The target is bL21, a protein of the large subunit of the bacterial ribosome: MAKNISTMPQFDHYAIFKTGGKQYQALEGKTIAIEKLNAQQGEIVTFDTVLLRKVDNKVEIGQPYLQSTIKAIVVKHDKGPKIVVFKFKRRKKYRKKTGHRQLMTIIRVQSI

The starting binder is a nanobody: EVQLVESGGGLVQAGGSLRLSCVASGITSSDNFNAWYRQPPGNERDWVATILERRTFYADSVKGRFTVSRDNAKNTLYLQMNSLEPEDTATYYCWDVKRNIWGQGTLVTVSS

Predicted complex (target, then binder):
Amino acid sequence: MAKNISTMPQFDHYAIFKTGGKQYQALEGKTIAIEKLNAQQGEIVTFDTVLLRKVDNKVEIGQPYLQSTIKAIVVKHDKGPKIVVFKFKRRKKYRKKTGHRQLMTIIRVQSI
Amino acid sequence: EVQLVESGGGLVQAGGSLRLSCVASGITSSDNFNAWYRQPPGNERDWVATILERRTFYADSVKGRFTVSRDNAKNTLYLQMNSLEPEDTATYYCWDVKRNIWGQGTLVTVSS
Repeated sequence: MAKNISTMPQFDHYAIFKTGGKQYQALEGKTIAIEKLNAQQGEIVTFDTVLLRKVDNKVEIGQPYLQSTIKAIVVKHDKGPKIVVFKFKRRKKYRKKTGHRQLMTIIRVQSI
Repeated sequence: EVQLVESGGGLVQAGGSLRLSCVASGITSSDNFNAWYRQPPGNERDWVATILERRTFYADSVKGRFTVSRDNAKNTLYLQMNSLEPEDTATYYCWDVKRNIWGQGTLVTVSS
């Protein structure tokens, strides 16, 4: 299968950071949904796990992390799409149906 | 170079009110200093309030009593504090989030 090599989108001003075991692209002034944080709406959060930063055509790559930080404002906490999980207890022959939605935090990136 | 100067602190009785100001000197934009924090004696800094464009956010402990606002023409961030409690005693700081610049702080003491 011929593939275009998938690379990060071509932007002039962004960073890549890691939180909650996942990587995210940060663009100043934009919002992103990330793994839930223990922070209040409106609180400013700082990420120091910055993997890559591109500003003014200058690309910096962490080994493993850069010295720079990303600051963002917590806009809200939300639930992701509902995922239905079926569980059975064999000994009692129960059927248990639970709904599950991944918890997430919406942040607005202030600086990279 | 940007400097932030808080003012308006002082001694006030419980139930009273104070209005804090944070004036930015130098070149800045309204998106860069938009948060109030406080440090109670012997404790770490706690988030108080954030203003993002026209949206405001408050820590649960101050909701309904404190109001953050901003006058862009004067490069000034305000914190109106009503119904003050002894637990509000702290040094109050404003923060230029993008530049990571803090003011020197203004002391608020609330007596019972």

The site runs from the target's loop residues Gln40 and Gln41 across strands bearing Gly42, Ile44, Lys71, Ile73 and Gln110, so it offers two greasy isoleucines among polar neighbours. Residues are numbered sequentially along each chain, not by an antibody scheme. Each step makes substitutions in the parent, the best design so far. All structures and binding effects here are computed, not measured.

How well does the nanobody bind with aspartate in place of Thr50 and tyrosine in place of Phe57? In its CDR2 loop, Thr50 hydrogen-bonds to the backbone of target Gly42 and touches Ile73, while Phe57 lies against target Gln41 and Gly42. Far less well, the prediction says, and no reliable pose emerges. A charge where the threonine hydroxyl sat may be costly, though the two changes aren't separated.

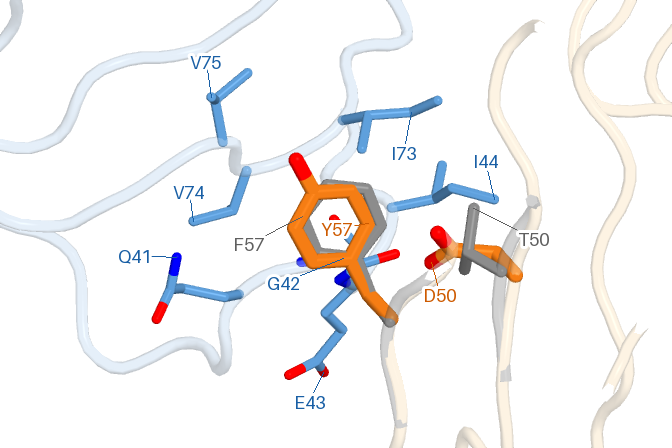
Binder Asp50 and Tyr57 laid onto the parent's pose near target Gly42 and Ile73, with old side chains gray, new ones orange and target residues blue. Dashes in these pictures mark polar contacts in a single prediction; the text counts only contacts that most of the models share.

Is binding unchanged with glycine in place of Leu52 and methionine in place of Phe57? CDR2's Leu52 rests on target Ile73 and Arg108, and Phe57 on target Gln41 and Gly42. No, predicted binding goes down, and the placement becomes uncertain. Losing both a branched side chain and a flat ring probably leaves too little to cover this patch.

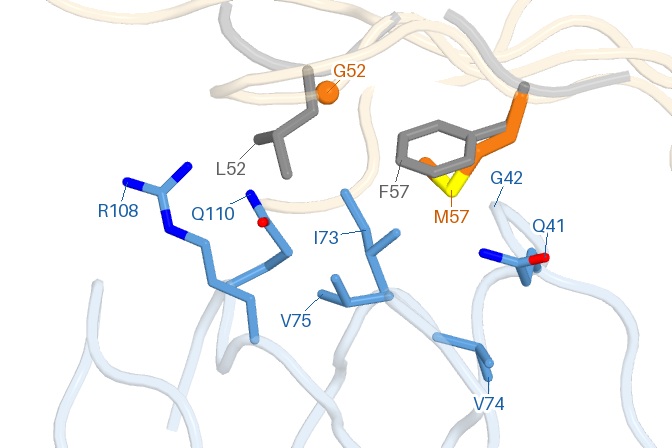
Binder Gly52 and Met57 laid onto the parent's pose near target Gln41, Ile73 and Arg108.

Is binding better with leucine in place of Phe33 and asparagine in place of Arg55? Phe33, in CDR1, has no lasting contact, and Arg55, in CDR2, only grazes target Val75. Yes, it is predicted to be better, and this becomes the parent. Leu33 settles against target Ile44 and Gln110, while Asn55 finds no steady partner. The smaller, more adaptable leucine plausibly fits where the ring doesn't, although Asn55 may contribute.

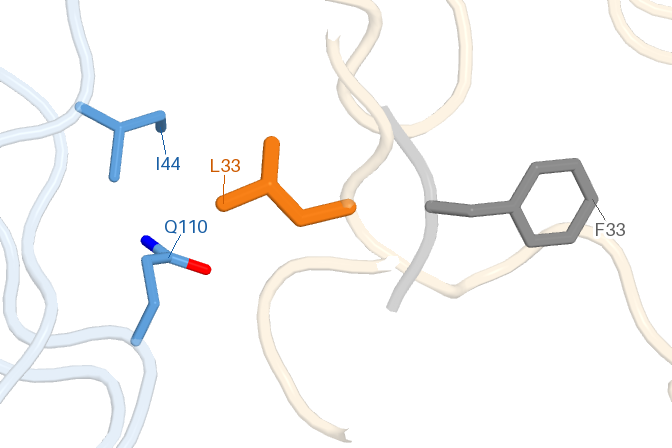
Leucine in place of binder Phe33, beside target Ile44 and Gln110.

Do glutamine in place of Phe57 and glutamate in place of Val97 enhance affinity, harm it or do neither? Phe57 now covers target Gln41, Gly42 and Ile73, and CDR3's Val97 presses on target Ile44 and Lys71. The computed effect is strongly detrimental, with no dependable pose. Glutamate could in principle pair with the lysine, but making two hydrophobic contacts polar likely costs more.

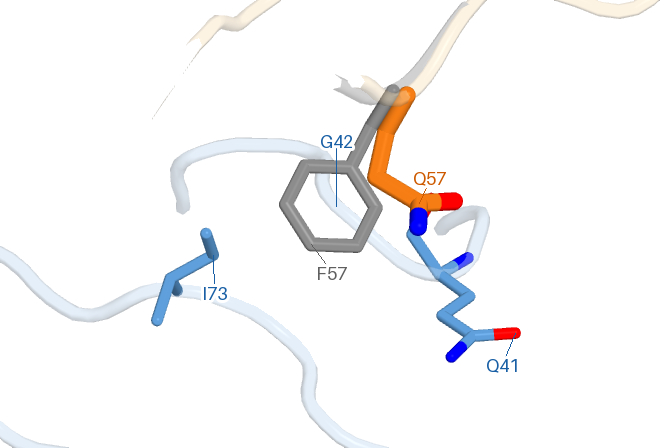
Glutamine in place of binder Phe57, laid onto the parent's pose by target Gln41, Gly42 and Ile73.

Would you keep or drop a variant with phenylalanine in place of Thr50 and threonine in place of Leu52? Thr50 bonds to target Gly42, and Leu52 now just brushes target Ile73 and Gln110. Drop it, since predicted binding suffers badly. No clear pose is found, perhaps because phenylalanine needs much more room and has no hydroxyl to offer the target backbone.

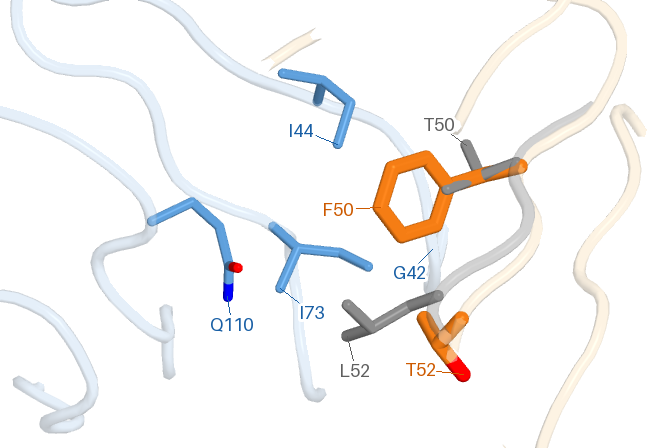
Binder Phe50 and Thr52 laid onto the parent's pose near target Gly42, Ile44 and Ile73.

Take arginine in place of Leu52, proline in place of Val97 and tyrosine in place of Asn100. Leu52 skims target Ile73 and Gln110, Val97 meets target Ile44 and Lys71, and CDR3's Asn100 leans on that same lysine. Would skipping this variant mean missing a better binder? No, modelled binding declines steeply, and the pose is unresolved. Proline may bend CDR3 out of shape, though either bulky newcomer could also interfere.

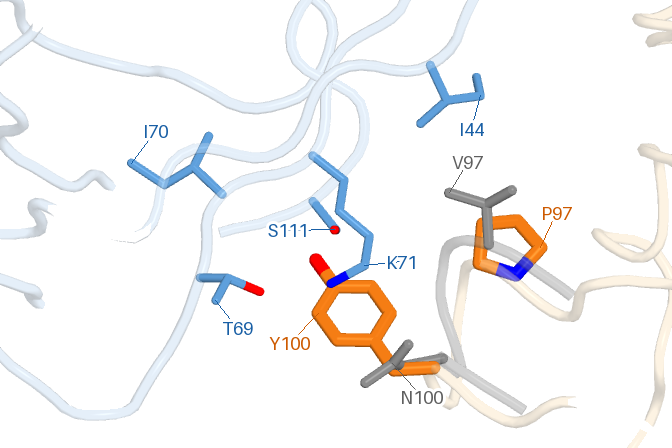
Binder Pro97 and Tyr100 laid onto the parent's pose near target Ile44 and Lys71.

How does the binder fare with alanine in place of Leu33, leucine in place of Phe57 and leucine in place of Ala59? Leu33 touches target Ile44 and Gln110, Phe57 spans target Gln41, Gly42 and Ile73, and CDR2's Ala59 grazes target Gln40. It is expected to bind far less well, and cannot be placed with confidence. Trimming position 33 and removing the ring at 57 probably thins the cover over both isoleucines.

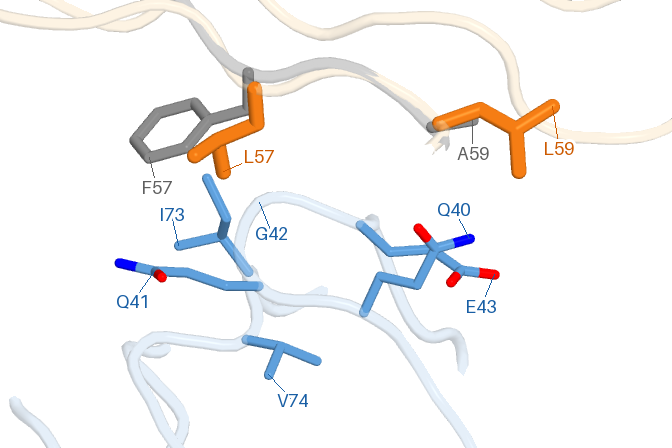
Binder Leu57 and Leu59 laid onto the parent's pose near target Gln40, Gly42 and Ile73.

Does binding stay the same with leucine in place of Asn34 and tyrosine in place of Phe57? Asn34, in CDR1, has no regular partner, while Phe57 sits on target Gln41, Gly42 and Ile73. No, predicted binding goes up, and both substitutions are carried forward. Tyr57 touches the same three residues and Leu34 makes no steady contact, so the contacts don't explain the gain. Tyrosine is evidently acceptable here, which points to Asp50 as the likelier trouble in the first step.

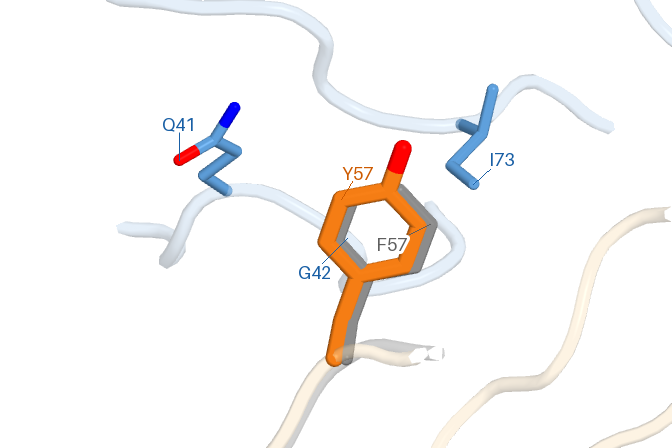
Tyrosine in place of binder Phe57, beside target Gln41, Gly42 and Ile73.

Does binding improve with aspartate in place of Leu33 and asparagine in place of Tyr57? The leucine lies on target Ile44 and Gln110, the tyrosine on target Gln41, Gly42 and Ile73. It doesn't: the prediction is far worse, with no settled pose. Short polar side chains are likely poor partners for the isoleucines, and aspartate is especially costly to pull out of water.

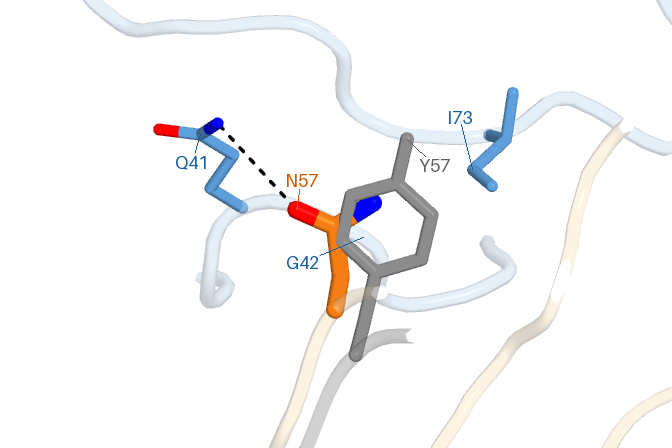
Asparagine in place of binder Tyr57, with target Gln41, Gly42 and Ile73.

How would you classify valine in place of Thr50 with phenylalanine in place of Tyr57: enhancing, neutral or detrimental? Thr50 bonds to target Gly42, which Tyr57 covers along with target Gln41 and Ile73. Severely detrimental to computed affinity, with no trustworthy pose. Each position loses a hydroxyl, but phenylalanine served at 57 in earlier parents. Suspicion falls on valine, which has nearly threonine's shape but cannot make its side-chain hydrogen bond.

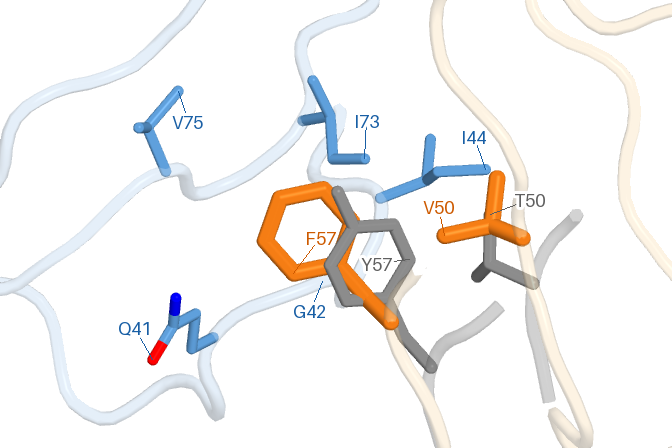
Binder Val50 and Phe57, with target Gln41, Gly42 and Ile73.

Consider isoleucine in place of Thr50, proline in place of Leu52 and arginine in place of Tyr57. Together the old residues supply the bond to target Gly42 and the packing on target Gln41, Gly42 and Ile73. Keep or drop? Drop, because predicted binding falls sharply. The nanobody takes a different pose, with Ile50 on target Gly42, Ile44 and Ile73, and Pro52 on target Gln41. Arg57 bonds to the backbone of target Gly42 and touches Glu43, but these new contacts apparently can't replace the old arrangement.

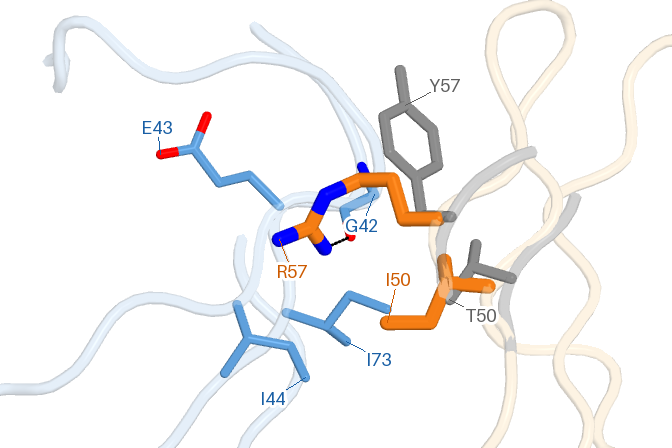
Binder Ile50 and Arg57 near target Gly42, Glu43 and Ile44, with the parent laid onto the new pose.

Would passing over tryptophan in place of Leu33 and histidine in place of Tyr58 cost us a better binder? Leu33 contacts target Ile44 and Gln110, and CDR2's Tyr58 only just reaches target Gln40. No, modelled binding is much weaker. Trp33 keeps both contacts, adds target Ala72 and Ile73, and hydrogen-bonds to Gln110. Yet His58 has no stable contact, and binder Lys98 loses its hold on target Gln110. The big ring may crowd its neighbours, so extra contacts need not mean a better fit.

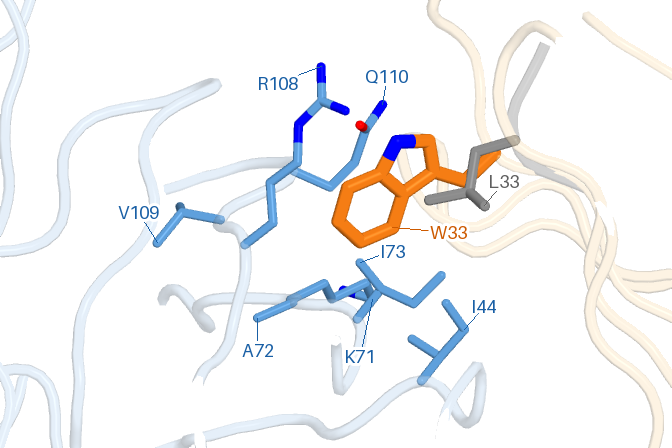
Tryptophan in place of binder Leu33, among target Ile44, Ala72, Ile73 and Gln110.

How well does it bind with aspartate in place of Glu53, histidine in place of Ala59 and aspartate in place of Asn100? CDR2's Glu53, paired with target Arg108 at the start, now has no steady partner. Ala59 brushes target Gln40, and Asn100 rests on target Lys71. Better than before, by prediction, and all three join the parent. Asp100 stays against the lysine and adds a salt bridge, a plausible source of the gain. Asp53 remains unengaged and His59 only grazes target Gln40, but the backbone of binder Tyr58 gains a hydrogen bond to that glutamine, so credit may be shared.

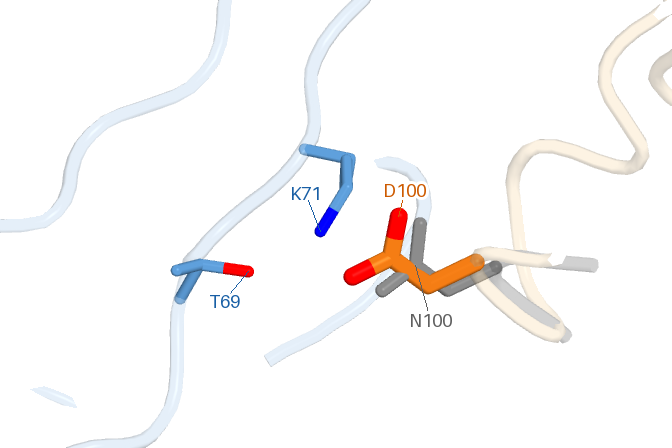
Aspartate in place of binder Asn100, beside target Thr69 and Lys71.

Do aspartate in place of Leu33, tryptophan in place of Leu52 and arginine in place of Tyr57 leave binding unchanged? Leu33 covers target Ile44 and Gln110, the other two share target Ile73, and Tyr57 also meets target Gln41 and Gly42. No, expected binding drops a long way, and no convincing pose remains. Two charges and a bulky ring probably spoil the close hydrophobic fit.

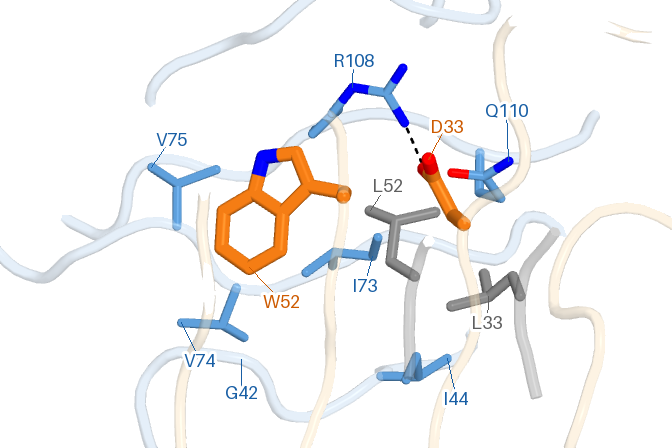
Binder Asp33 and Trp52, with target Ile44, Ile73 and Gln110.

Is binding better or not with leucine in place of Val97 and histidine in place of Asp100? Val97 nestles against target Ile44 and Lys71, and Asp100 pairs with that lysine's charge. It is predicted to be far worse, with the placement in doubt. Histidine gives up the negative charge, and leucine may be too long for valine's spot.

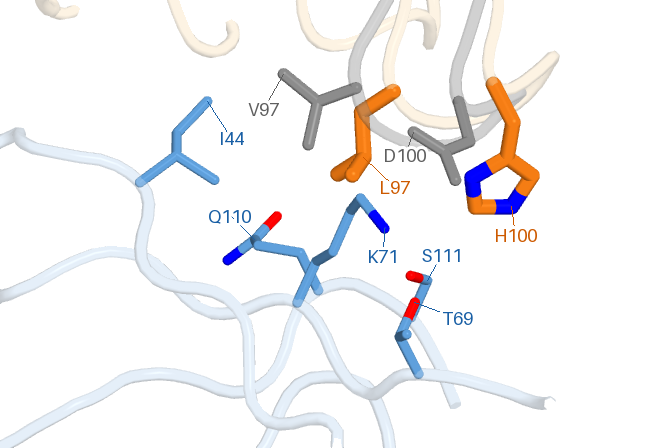
Binder Leu97 and His100, with target Ile44 and Lys71.

Is leucine in place of Val97, with asparagine in place of Lys98, enhancing, neutral or detrimental? Val97 touches target Ile44 and Lys71, and its CDR3 neighbour Lys98 lies along target Gln110. Strongly detrimental to predicted affinity. Leu97 keeps valine's partners, while the shorter Asn98 makes no lasting contact. That loss may matter, but two large setbacks with Leu97 also suggest a tight size limit there.

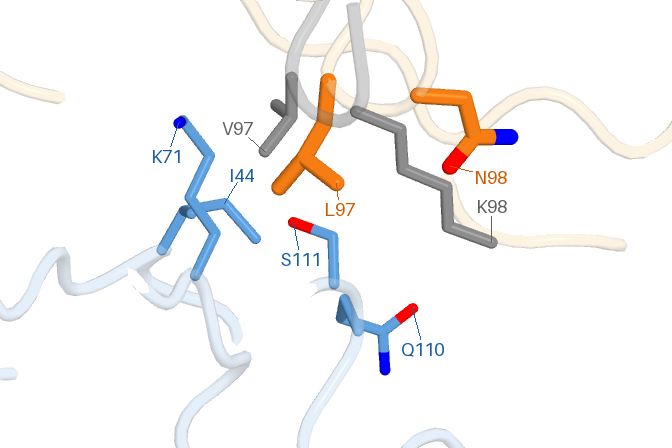
Binder Leu97 and Asn98, with target Ile44, Lys71 and Gln110.

Would you keep phenylalanine in place of Tyr57 and phenylalanine in place of Trp95, or drop them? Tyr57 covers target Gln41, Gly42 and Ile73, and CDR3's Trp95 bridges target Ile44 and Lys71. Drop them, as computed binding suffers. Phe57 loses target Ile73 and Phe95 loses target Ile44, while binder Leu52 and Lys98 also let go of their partners. The smaller rings seem to seat the whole interface more loosely.

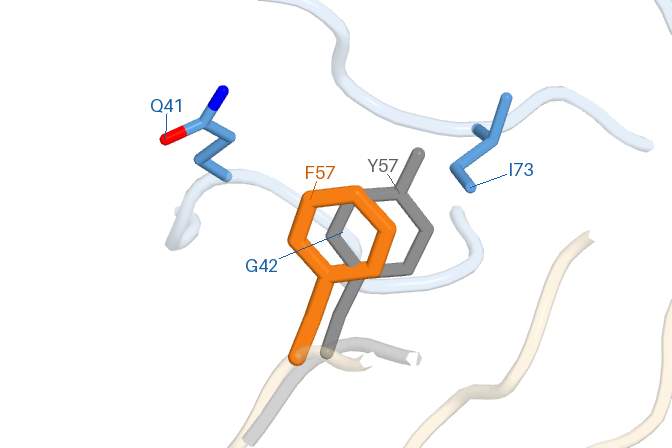
Phenylalanine in place of binder Tyr57, beside target Gln41, Gly42 and Ile73.

Would leaving out asparagine in place of Tyr58 and serine in place of Lys98 mean missing a better binder? Tyr58 bonds through its backbone to target Gln40, and Lys98 rests on target Gln110. No, predicted binding declines. Asn58 preserves the backbone bond, but Ser98 has no steady contact. Lysine's long reach probably helps, though losing the ring at 58 could matter too.

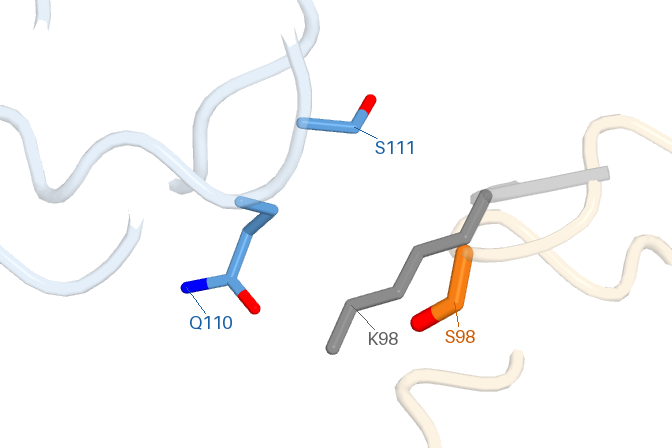
Serine in place of binder Lys98, near target Gln110 and Ser111.

The best design overall carries Leu33, Leu34, Asp53, Asn55, Tyr57, His59 and Asp100, and is predicted to bind far better than the start: EVQLVESGGGLVQAGGSLRLSCVASGITSSDNLLAWYRQPPGNERDWVATILDRNTYYHDSVKGRFTVSRDNAKNTLYLQMNSLEPEDTATYYCWDVKRDIWGQGTLVTVSS

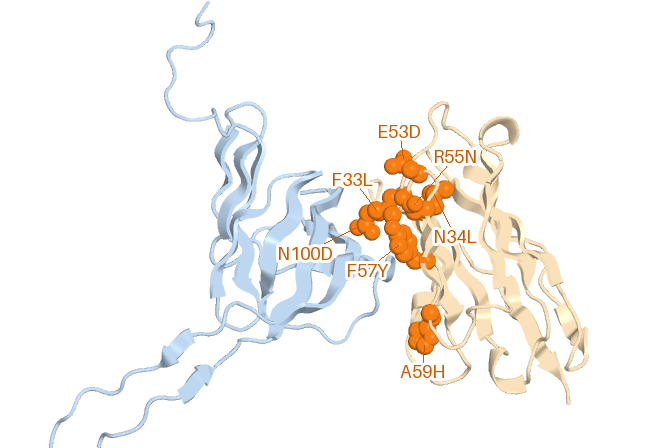
The final complex, target pale blue and binder pale orange, with side chains that differ from the start as orange spheres.

The predictions favor well-sized hydrophobic cover for the target's two isoleucines: binder Leu33, Trp95 and Val97 over Ile44, and binder Leu52 and an aromatic ring at 57, preferably tyrosine, over Ile73. Around that core, they favor threonine at 50 to bond with target Gly42, aspartate at 100 to pair with target Lys71, and a long side chain like lysine at 98 to reach target Gln110. Target Gln40 is held by the binder's backbone at 58 and by framework residues Trp47 and Asp60, neither of which is varied here.

The predictions argue against losing the hydroxyl at 50, putting charges at 33, 57 or 97, shrinking 95 or 98, and enlarging Leu33 or Val97. Because the substitutions always come in groups, each of these preferences is an inference from the pattern across steps.